A glutamate partway along an acidic helix marked the centre of the binding site on the target, a phage protein. Further acidic residues surrounded it, and a methionine near the end of the helix offered a nonpolar surface. The starting design, a minibinder of 77 residues, laid two helices against this site.

Target sequence: MNTKARPFMDTLRDIEAGGLLDELTEAQHSLIDAIRMTGKGGDLTIKLTYKPDGGGQMTVKADVRTKEPVLARGTSLFFLTPEGNITRRDPRQQEIPLRSVEDEPGPGALRQVSQ

Starting binder sequence: MSEEELRRKYREQMRIFRAMMRRVRRRRAKNFRRMARYARGNPRLEALLRDIIRATAERGREFARGSMERFIERYVQ

Modelled complex:
């Protein structure tokens, strides 16, 4: 007696027992974070693959992909000395303390081992 | 449903849930590494990244708990 198409949202809720929707929520946050850092757009793609399995059943596989904005590596600025070397300091200035050239990401990096 | 069938269904669903969590963790880690390289040496972007990491940690605790609760509810019912 029900001739209406099942709402697509109901199908999405059933994929991986709601895991697809949960993964999409986090993928969107990750993508938006990258967009906020760069000011450039990106994409979120969901691919659903449907396959009949021979018993009147249908398998549905979901793949989630984010295309984050292109992130260029930072460049280091060096000054050229008259001797043909490069240095981090302007030769017209003198800086007594040396600073670390390579600082790694901050101490607040998220650890996901327990999840 | 037999007890063996319930156990098999539970094991399969847990495998699916754990696979999803692995994908989420990989995506977060990749994204943080890329953002850290991009922000290096820029104080404004480094401050933004710290805020993002904090919000992600807070959201991540709720995400894992909420996802597990929804999974358990669907499996039991």
């Amino acid at each position: 007696m029900n001739t209406k198409a099942r709402p697509f949202m109901d199908t999405l809720r059933d994929i991986e027992a709601g895991g697809l929707l949960d993964e999409l929520t986090e993928a969107q946050h990750s993508l938006i974070d990258a967009i906020r850092m760069t000011g450039k757009g990106g994409d979120l793609t969901i691919k659903l693959t449907y396959k009949p399995d021979g018993g009147g059943q249908m398998t549905v596989k979901a793949d989630v992909r984010t295309k984050e904005p292109v992130l260029a590596r930072g460049t280091s600025l060096f000054f050229l000395t008259p001797e043909g070397n490069i240095t981090r300091r302007d030769p017209r200035q003198q800086e007594i303390p040396l600073r670390s050239v390579e600082d790694e990401p901050g101490p607040g990096a998220l650890r996901q081992v327990s999840q | 449903m037999s007890e063996e069938e319930l156990r098999r269904k539970y094991r399969e669903q847990m495998r699916i849930f754990r696979a999803m969590m692995r994908r989420v963790r990989r995506r977060r880690a990749k994204n943080f590494r890329r953002m850290a390289r991009y922000a290096r040496g820029n104080p404004r972007l480094e401050a933004l990244l710290r805020d993002i990491i904090r919000a992600t940690a807070e959201r991540g605790r709720e995400f894992a708990r909420g996802s597990m609760e929804r999974f358990i509810e669907r499996y039991v019912q």

The central glutamate was target E26, and the methionine was target M37. All structures and binding effects described here, however plausible, were computed rather than measured. Each step introduced mutations into the parent, meaning the best binder up to that point, and a variant was carried forward only if it was predicted to be better.

## Step 1: N31T

Binder N31, in the first helix, hydrogen-bonded to the backbone of target S30. The N31T variant was predicted to perform on par with the parent. Threonine bonded to target E68 instead, so one polar contact apparently compensated for another.

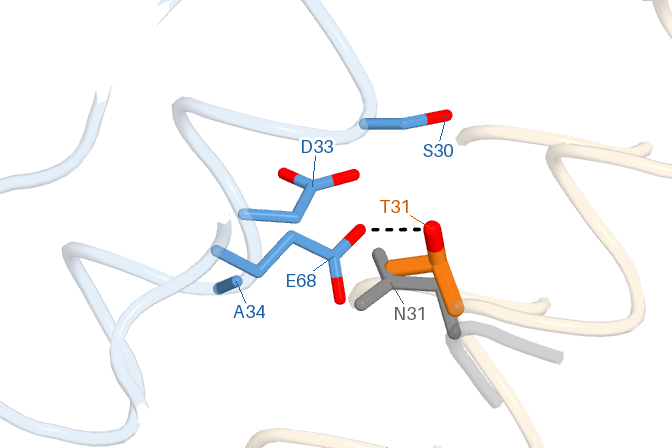
N31T beside target S30, D33, A34 and E68, with the old side chain in gray, the new one in orange and target residues in blue. Throughout, dashed lines are the polar contacts of just the one model drawn; some don't hold up in repeat predictions, and the text doesn't count them.

## Step 2: L48Y

In the binder's second helix, L48 rested against target R36 and M37. With L48Y, binding was predicted to be compromised. Tyrosine still touched M37 and hydrogen-bonded to R36, which suggested that the new bond did not repay the cost of fitting a larger, more polar side chain.

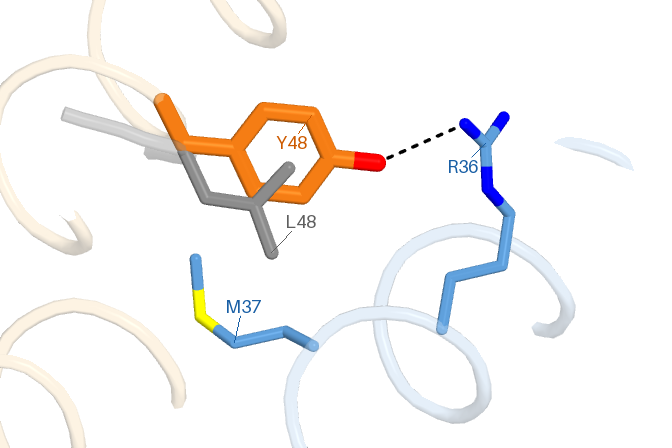
L48Y with target R36 and M37.

## Step 3: K30R

K30R altered a first-helix lysine that had no stable contact with the target. The modelled interface bound about as well as before. Arginine reached target E68, but the salt bridge brought no evident benefit, perhaps because water competes well for exposed charges.

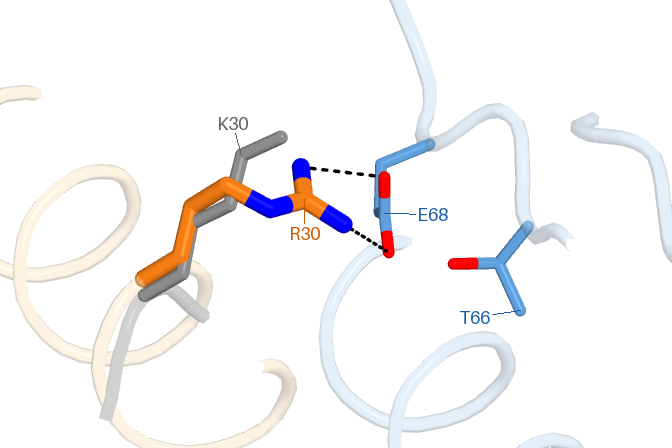
K30R near target T66 and E68.

## Step 4: V24L, L49K and R70S

V24L enlarged a first-helix valine lying against target E23 and E26. In the second helix, L49K replaced a leucine touching target M37, and R70S removed an arginine paired with target D22. Predicted binding strength shrank sharply, and the variant could not be placed reliably on the target. Crowding, a charge beside methionine and a lost salt bridge were all possible causes, but none was isolated.

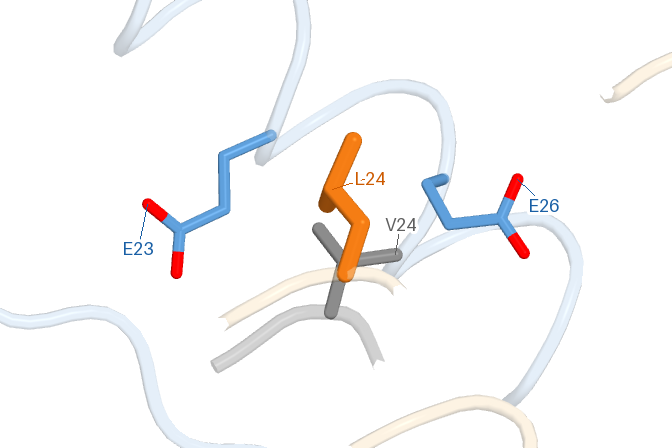
V24L with target E23 and E26.

## Step 5: R23P

R23P replaced a first-helix arginine that formed salt bridges with target E16 and E23. Predicted affinity went down steeply, and no dependable arrangement of the complex emerged. Proline cannot pair with these acids and lacks the backbone amide hydrogen that a helix needs, so it probably damaged both the contacts and their scaffold.

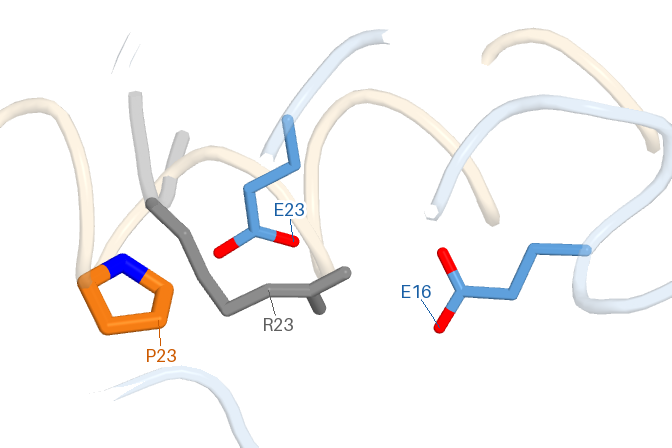
R23P laid onto the parent's pose, with target E16 and E23.

## Step 6: G60L

G60L added a side chain at a second-helix position with no lasting target contact. Against the target, the variant was predicted to perform better, and it became the parent. Leucine lay against target E26 and the binder shifted. Binder Q13 now met target A17 and binder R28 hydrogen-bonded to target S30, while binder N31 lost its bond to the S30 backbone and binder R34 its salt bridge to target E68. Leucine probably filled space beside the nonpolar stem of the glutamate, although the shift may also have contributed.

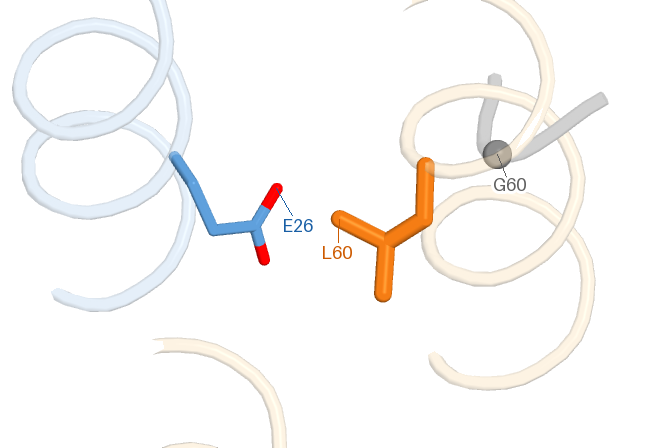
G60L beside target E26, with the old binder laid onto the new pose.

## Step 7: I16L

Binder I16, in the first helix, leaned on target E16. With I16L, binding was expected to be essentially untouched. Leucine made the same contact, suggesting that the branching of the side chain mattered little here.

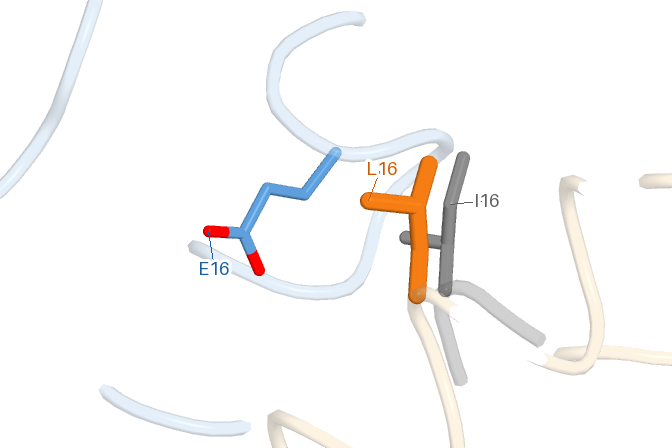
I16L with target E16.

## Step 8: M20R, E46R and F63R

M20R replaced a first-helix methionine touching target G19 and E23. In the second helix, E46R altered a residue without a steady partner, and F63R replaced a ring covering target D22, T25 and E26. The modelled interface bound far worse.

Binder R20 nevertheless formed a salt bridge with target E16, and binder R63 with target D22 and E26, while binder R46 stayed free. Binder I16 and R23 both lost hold of target E16. The new arginines may have competed with existing contacts and sacrificed nonpolar packing, though their separate effects were unknown.

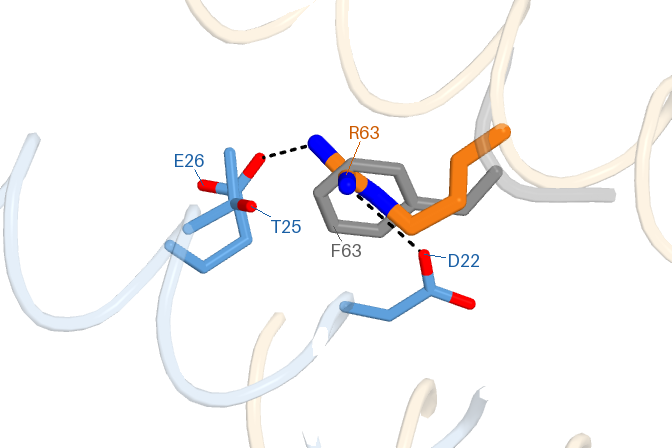
F63R with target D22, T25 and E26.

## Step 9: L60N

L60N put a polar amide in place of the binder leucine resting on target E26. Computed binding strength shrank. Asparagine made no stable contact, and the binder shifted, regaining several contacts of the starting design while binder Q13 left target A17 and binder R28 left target S30. This reversal supported the inference that nonpolar bulk was what position 60 had contributed.

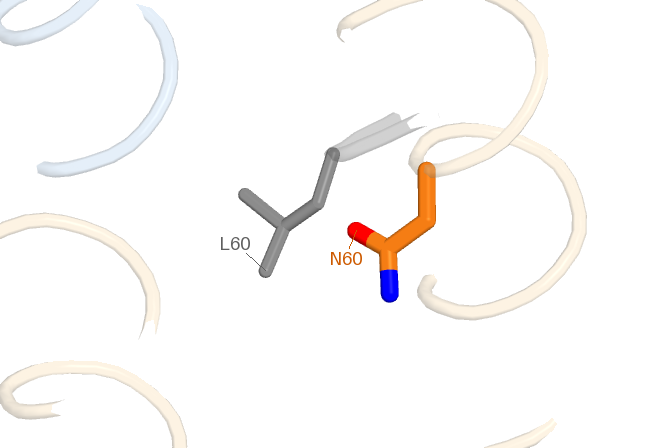
L60N with the old binder laid onto the new pose and no target residue near enough to be drawn.

## Step 10: N42S

N42S shortened a residue in the loop between the binder's helices, where it had no steady target partner. Predicted affinity stayed about the same. Serine was equally unengaged, and a new contact between binder Y38 and target A72 apparently counted for little.

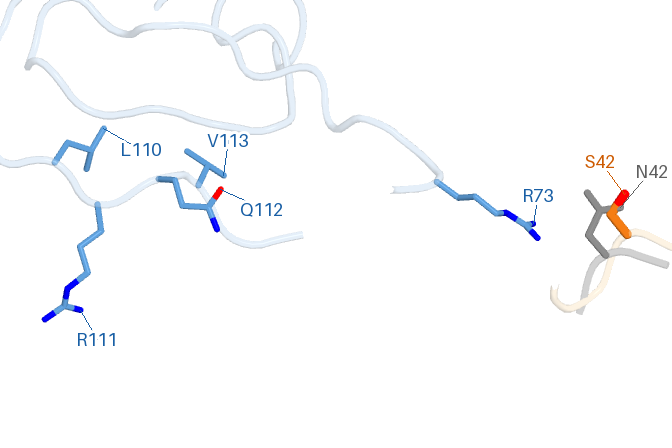
N42S with target R73 and L110 to V113.

## Step 11: G41N

G41N replaced the neighbouring loop glycine, which also lacked a stable target contact. The variant was predicted to perform much like the parent. Asparagine found no partner, and although binder R34 recovered its salt bridge to target E68, pairing with that acid again seemed to add little.

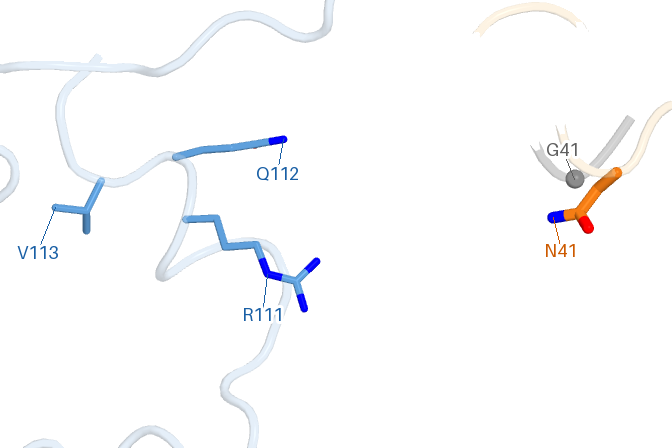
G41N near target R111, Q112 and V113.

## Step 12: G41Q, F63N and R70I

G41Q changed the same free loop position, and F63N removed the ring over target D22, T25 and E26. R70I replaced an arginine that bonded to the backbone of target A17, touched G18 and paired with D22. Together they were predicted to compromise binding. In a shifted pose, binder N63 only grazed target E26, and binder Q41 and I70 held no steady contacts. The second-helix losses offered a likely explanation, but could not be weighed separately.

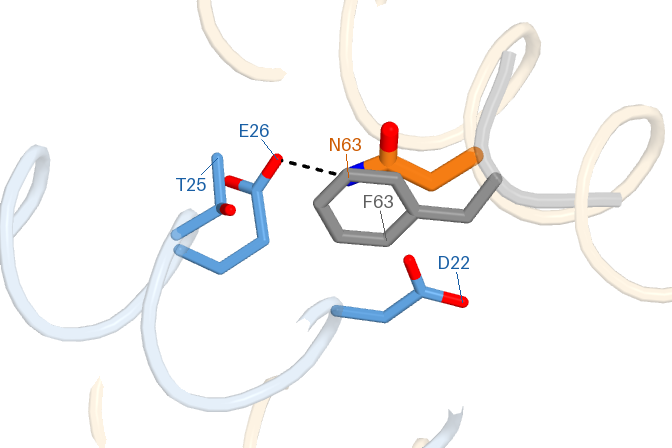
F63N with target D22, T25 and E26.

## Step 13: R59Q

Binder R59, in the second helix, formed a salt bridge with target E26 and both touched and hydrogen-bonded to target H29. For R59Q, the modelled interface bound worse. Glutamine merely rested against E26, and binder L60 lost its own contact with that residue. The charge and reach of arginine probably helped to secure this region.

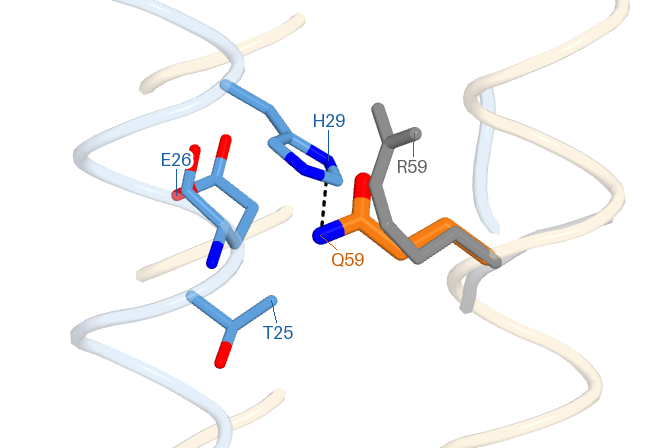
R59Q with target T25, E26 and H29, the old binder laid onto the new pose.

## Step 14: R28H

R28H replaced a first-helix arginine that lay against target E26 and S30, formed salt bridges with E26 and D33, and hydrogen-bonded to S30. Predicted binding strength grew, and the variant became the parent, carrying G60L with it.

Histidine retained the packing and hydrogen-bonded to target E26. Elsewhere, binder M20, R23 and R27 gained packing against target D22, E23 and S30, respectively, although contacts with target T25 and A34 lapsed. The compact ring may have let the helix settle more snugly, outweighing the lost salt bridges.

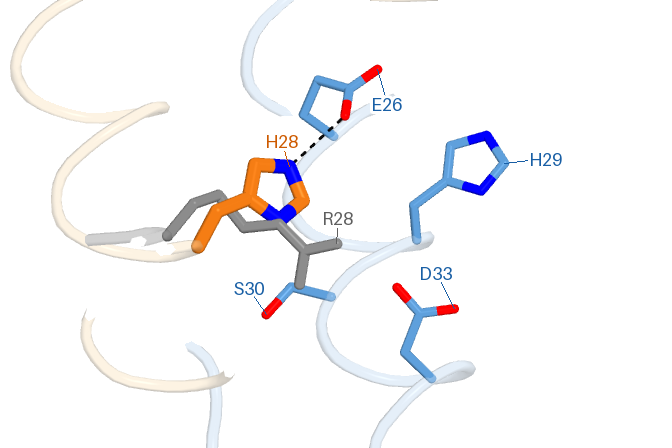
R28H with target E26, H29, S30 and D33.

## Step 15: R40A

R40A trimmed a loop arginine that had been near the like-charged target R73 in the starting design but had no stable contact in the parent. Predicted affinity remained about level. Alanine also stayed clear of the target, so there was presumably little repulsion left to relieve.

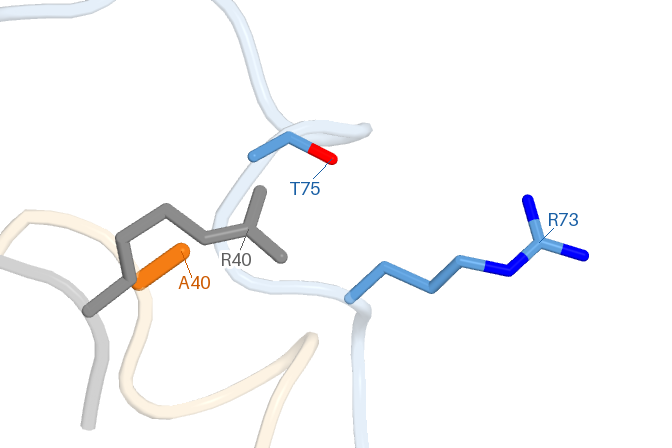
R40A near target R73 and T75.

## Step 16: Y38E

Binder Y38, at the end of the first helix, lay across target M37, T38 and L71. The Y38E variant was predicted to perform on par with the parent. Glutamate kept contact with L71 and hydrogen-bonded to its backbone, which may have offset the loss of the aromatic ring.

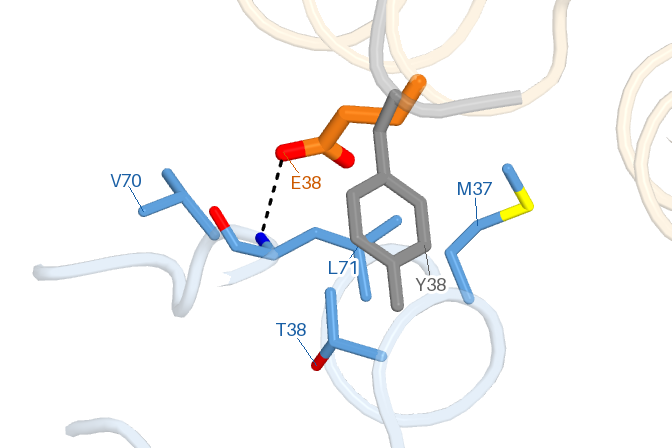
Y38E with target M37, T38, V70 and L71.

## Step 17: M35L, A57G and F63H

M35L changed a first-helix methionine touching target D33 and M37. In the second helix, A57G altered a residue with no steady target contact, and F63H replaced the ring against target D22 and E26. With these mutations, binding was predicted to improve, and all three passed into the parent.

Binder L35 kept the methionine's contacts and added target A34, while binder H63 preserved the ring's packing and hydrogen-bonded to target E26. Binder G57 remained unengaged. Nearby, binder L49 met target M37 and binder L48 left target R36. Either the leucine's fit or the histidine's bond could have helped, but no mutation was tested alone.

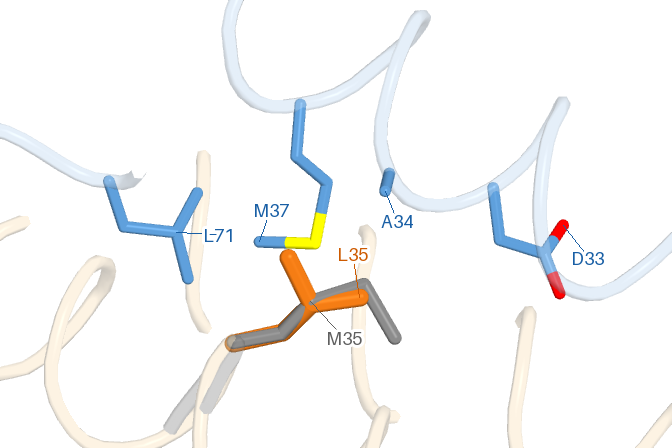
M35L with target D33, A34, M37 and L71.

## Step 18: V24E, L45F and L49F

V24E replaced the valine against target E23 and E26, while L45F and L49F enlarged second-helix leucines touching target M37. The modelled interface bound far worse. Binder E24 kept the valine's contacts but brought a negative charge close to target E23. Binder F45 still reached M37, whereas F49 did not. Charge repulsion was a plausible cause, though poor fit of the rings could also have contributed.

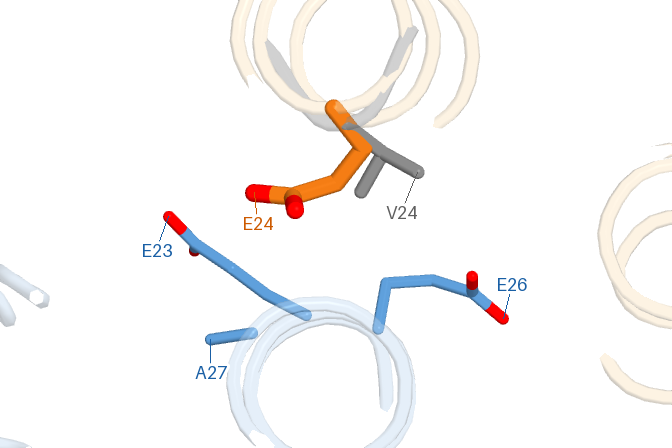
V24E with target E23, E26 and A27, the old binder laid onto the new pose.

## Step 19: R59H

R59H replaced the binder arginine that lay against target E26 and H29 and formed a salt bridge with E26. Computed binding strength shrank. Histidine kept the packing but offered a hydrogen bond in place of the salt bridge, and binder R27 lost its bond to target T66. Since histidine is mostly uncharged at neutral pH, this result and that of R59Q pointed to a preference for a long, positive side chain here.

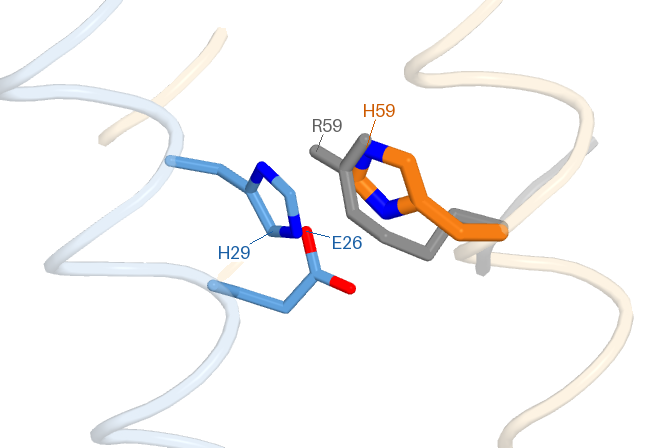
R59H with target E26 and H29.

## The resulting design and the target's preferences

The best design came from step 17 and carried R28H, M35L, A57G, G60L and F63H. It was predicted to bind far better than the starting design, with a confidently modelled interface.

Final binder sequence: MSEEELRRKYREQMRIFRAMMRRVRRRHAKNFRRLARYARGNPRLEALLRDIIRATGERLREHARGSMERFIERYVQ

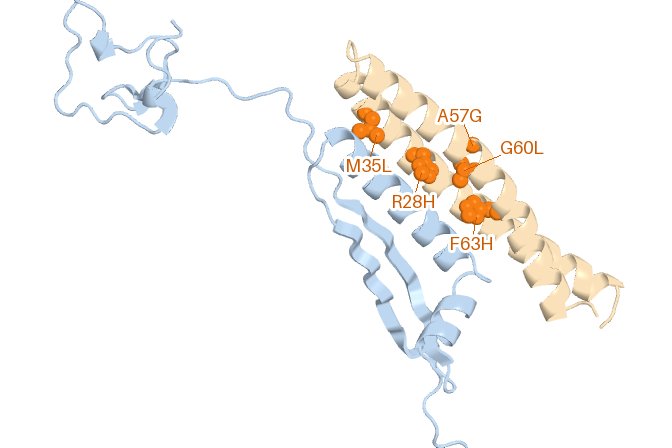
The final complex, with the target in pale blue, the binder in pale orange and side chains that differ from the start as orange spheres.

The predictions favored surrounding target E26 with mixed chemistry: nonpolar leucine at binder position 60, positive arginine at 59 and a compact, hydrogen-bonding histidine at 28. Single mutations supported each of these choices. Binder V24 and H63 completed the enclosure, although those positions were only ever changed alongside others.

Along the rest of the acidic stretch, the favored design kept binder R23, R27 and R70 paired with target E16, E23 and D22, with binder M20 supplying nonpolar contact. Target M37 was covered by aliphatic side chains, namely binder L35, L45, L48, L49 and I52. Binder positions 16, 30, 31 and 38 and loop positions 40 to 42 tolerated their single mutations without predicted gain.

The predictions disfavored proline at binder position 23, tyrosine at 48, a polar amide at 60 and loss of the charge at 59. Less directly, the combined mutations argued against an acid at 24, charged or aromatic residues around target M37, and removal of the ring at 63 or the arginine at 70. Acidic as the site was, extra arginines brought no predicted benefit, and the favored binder combined selected salt bridges with close packing and hydrogen bonds around target E26.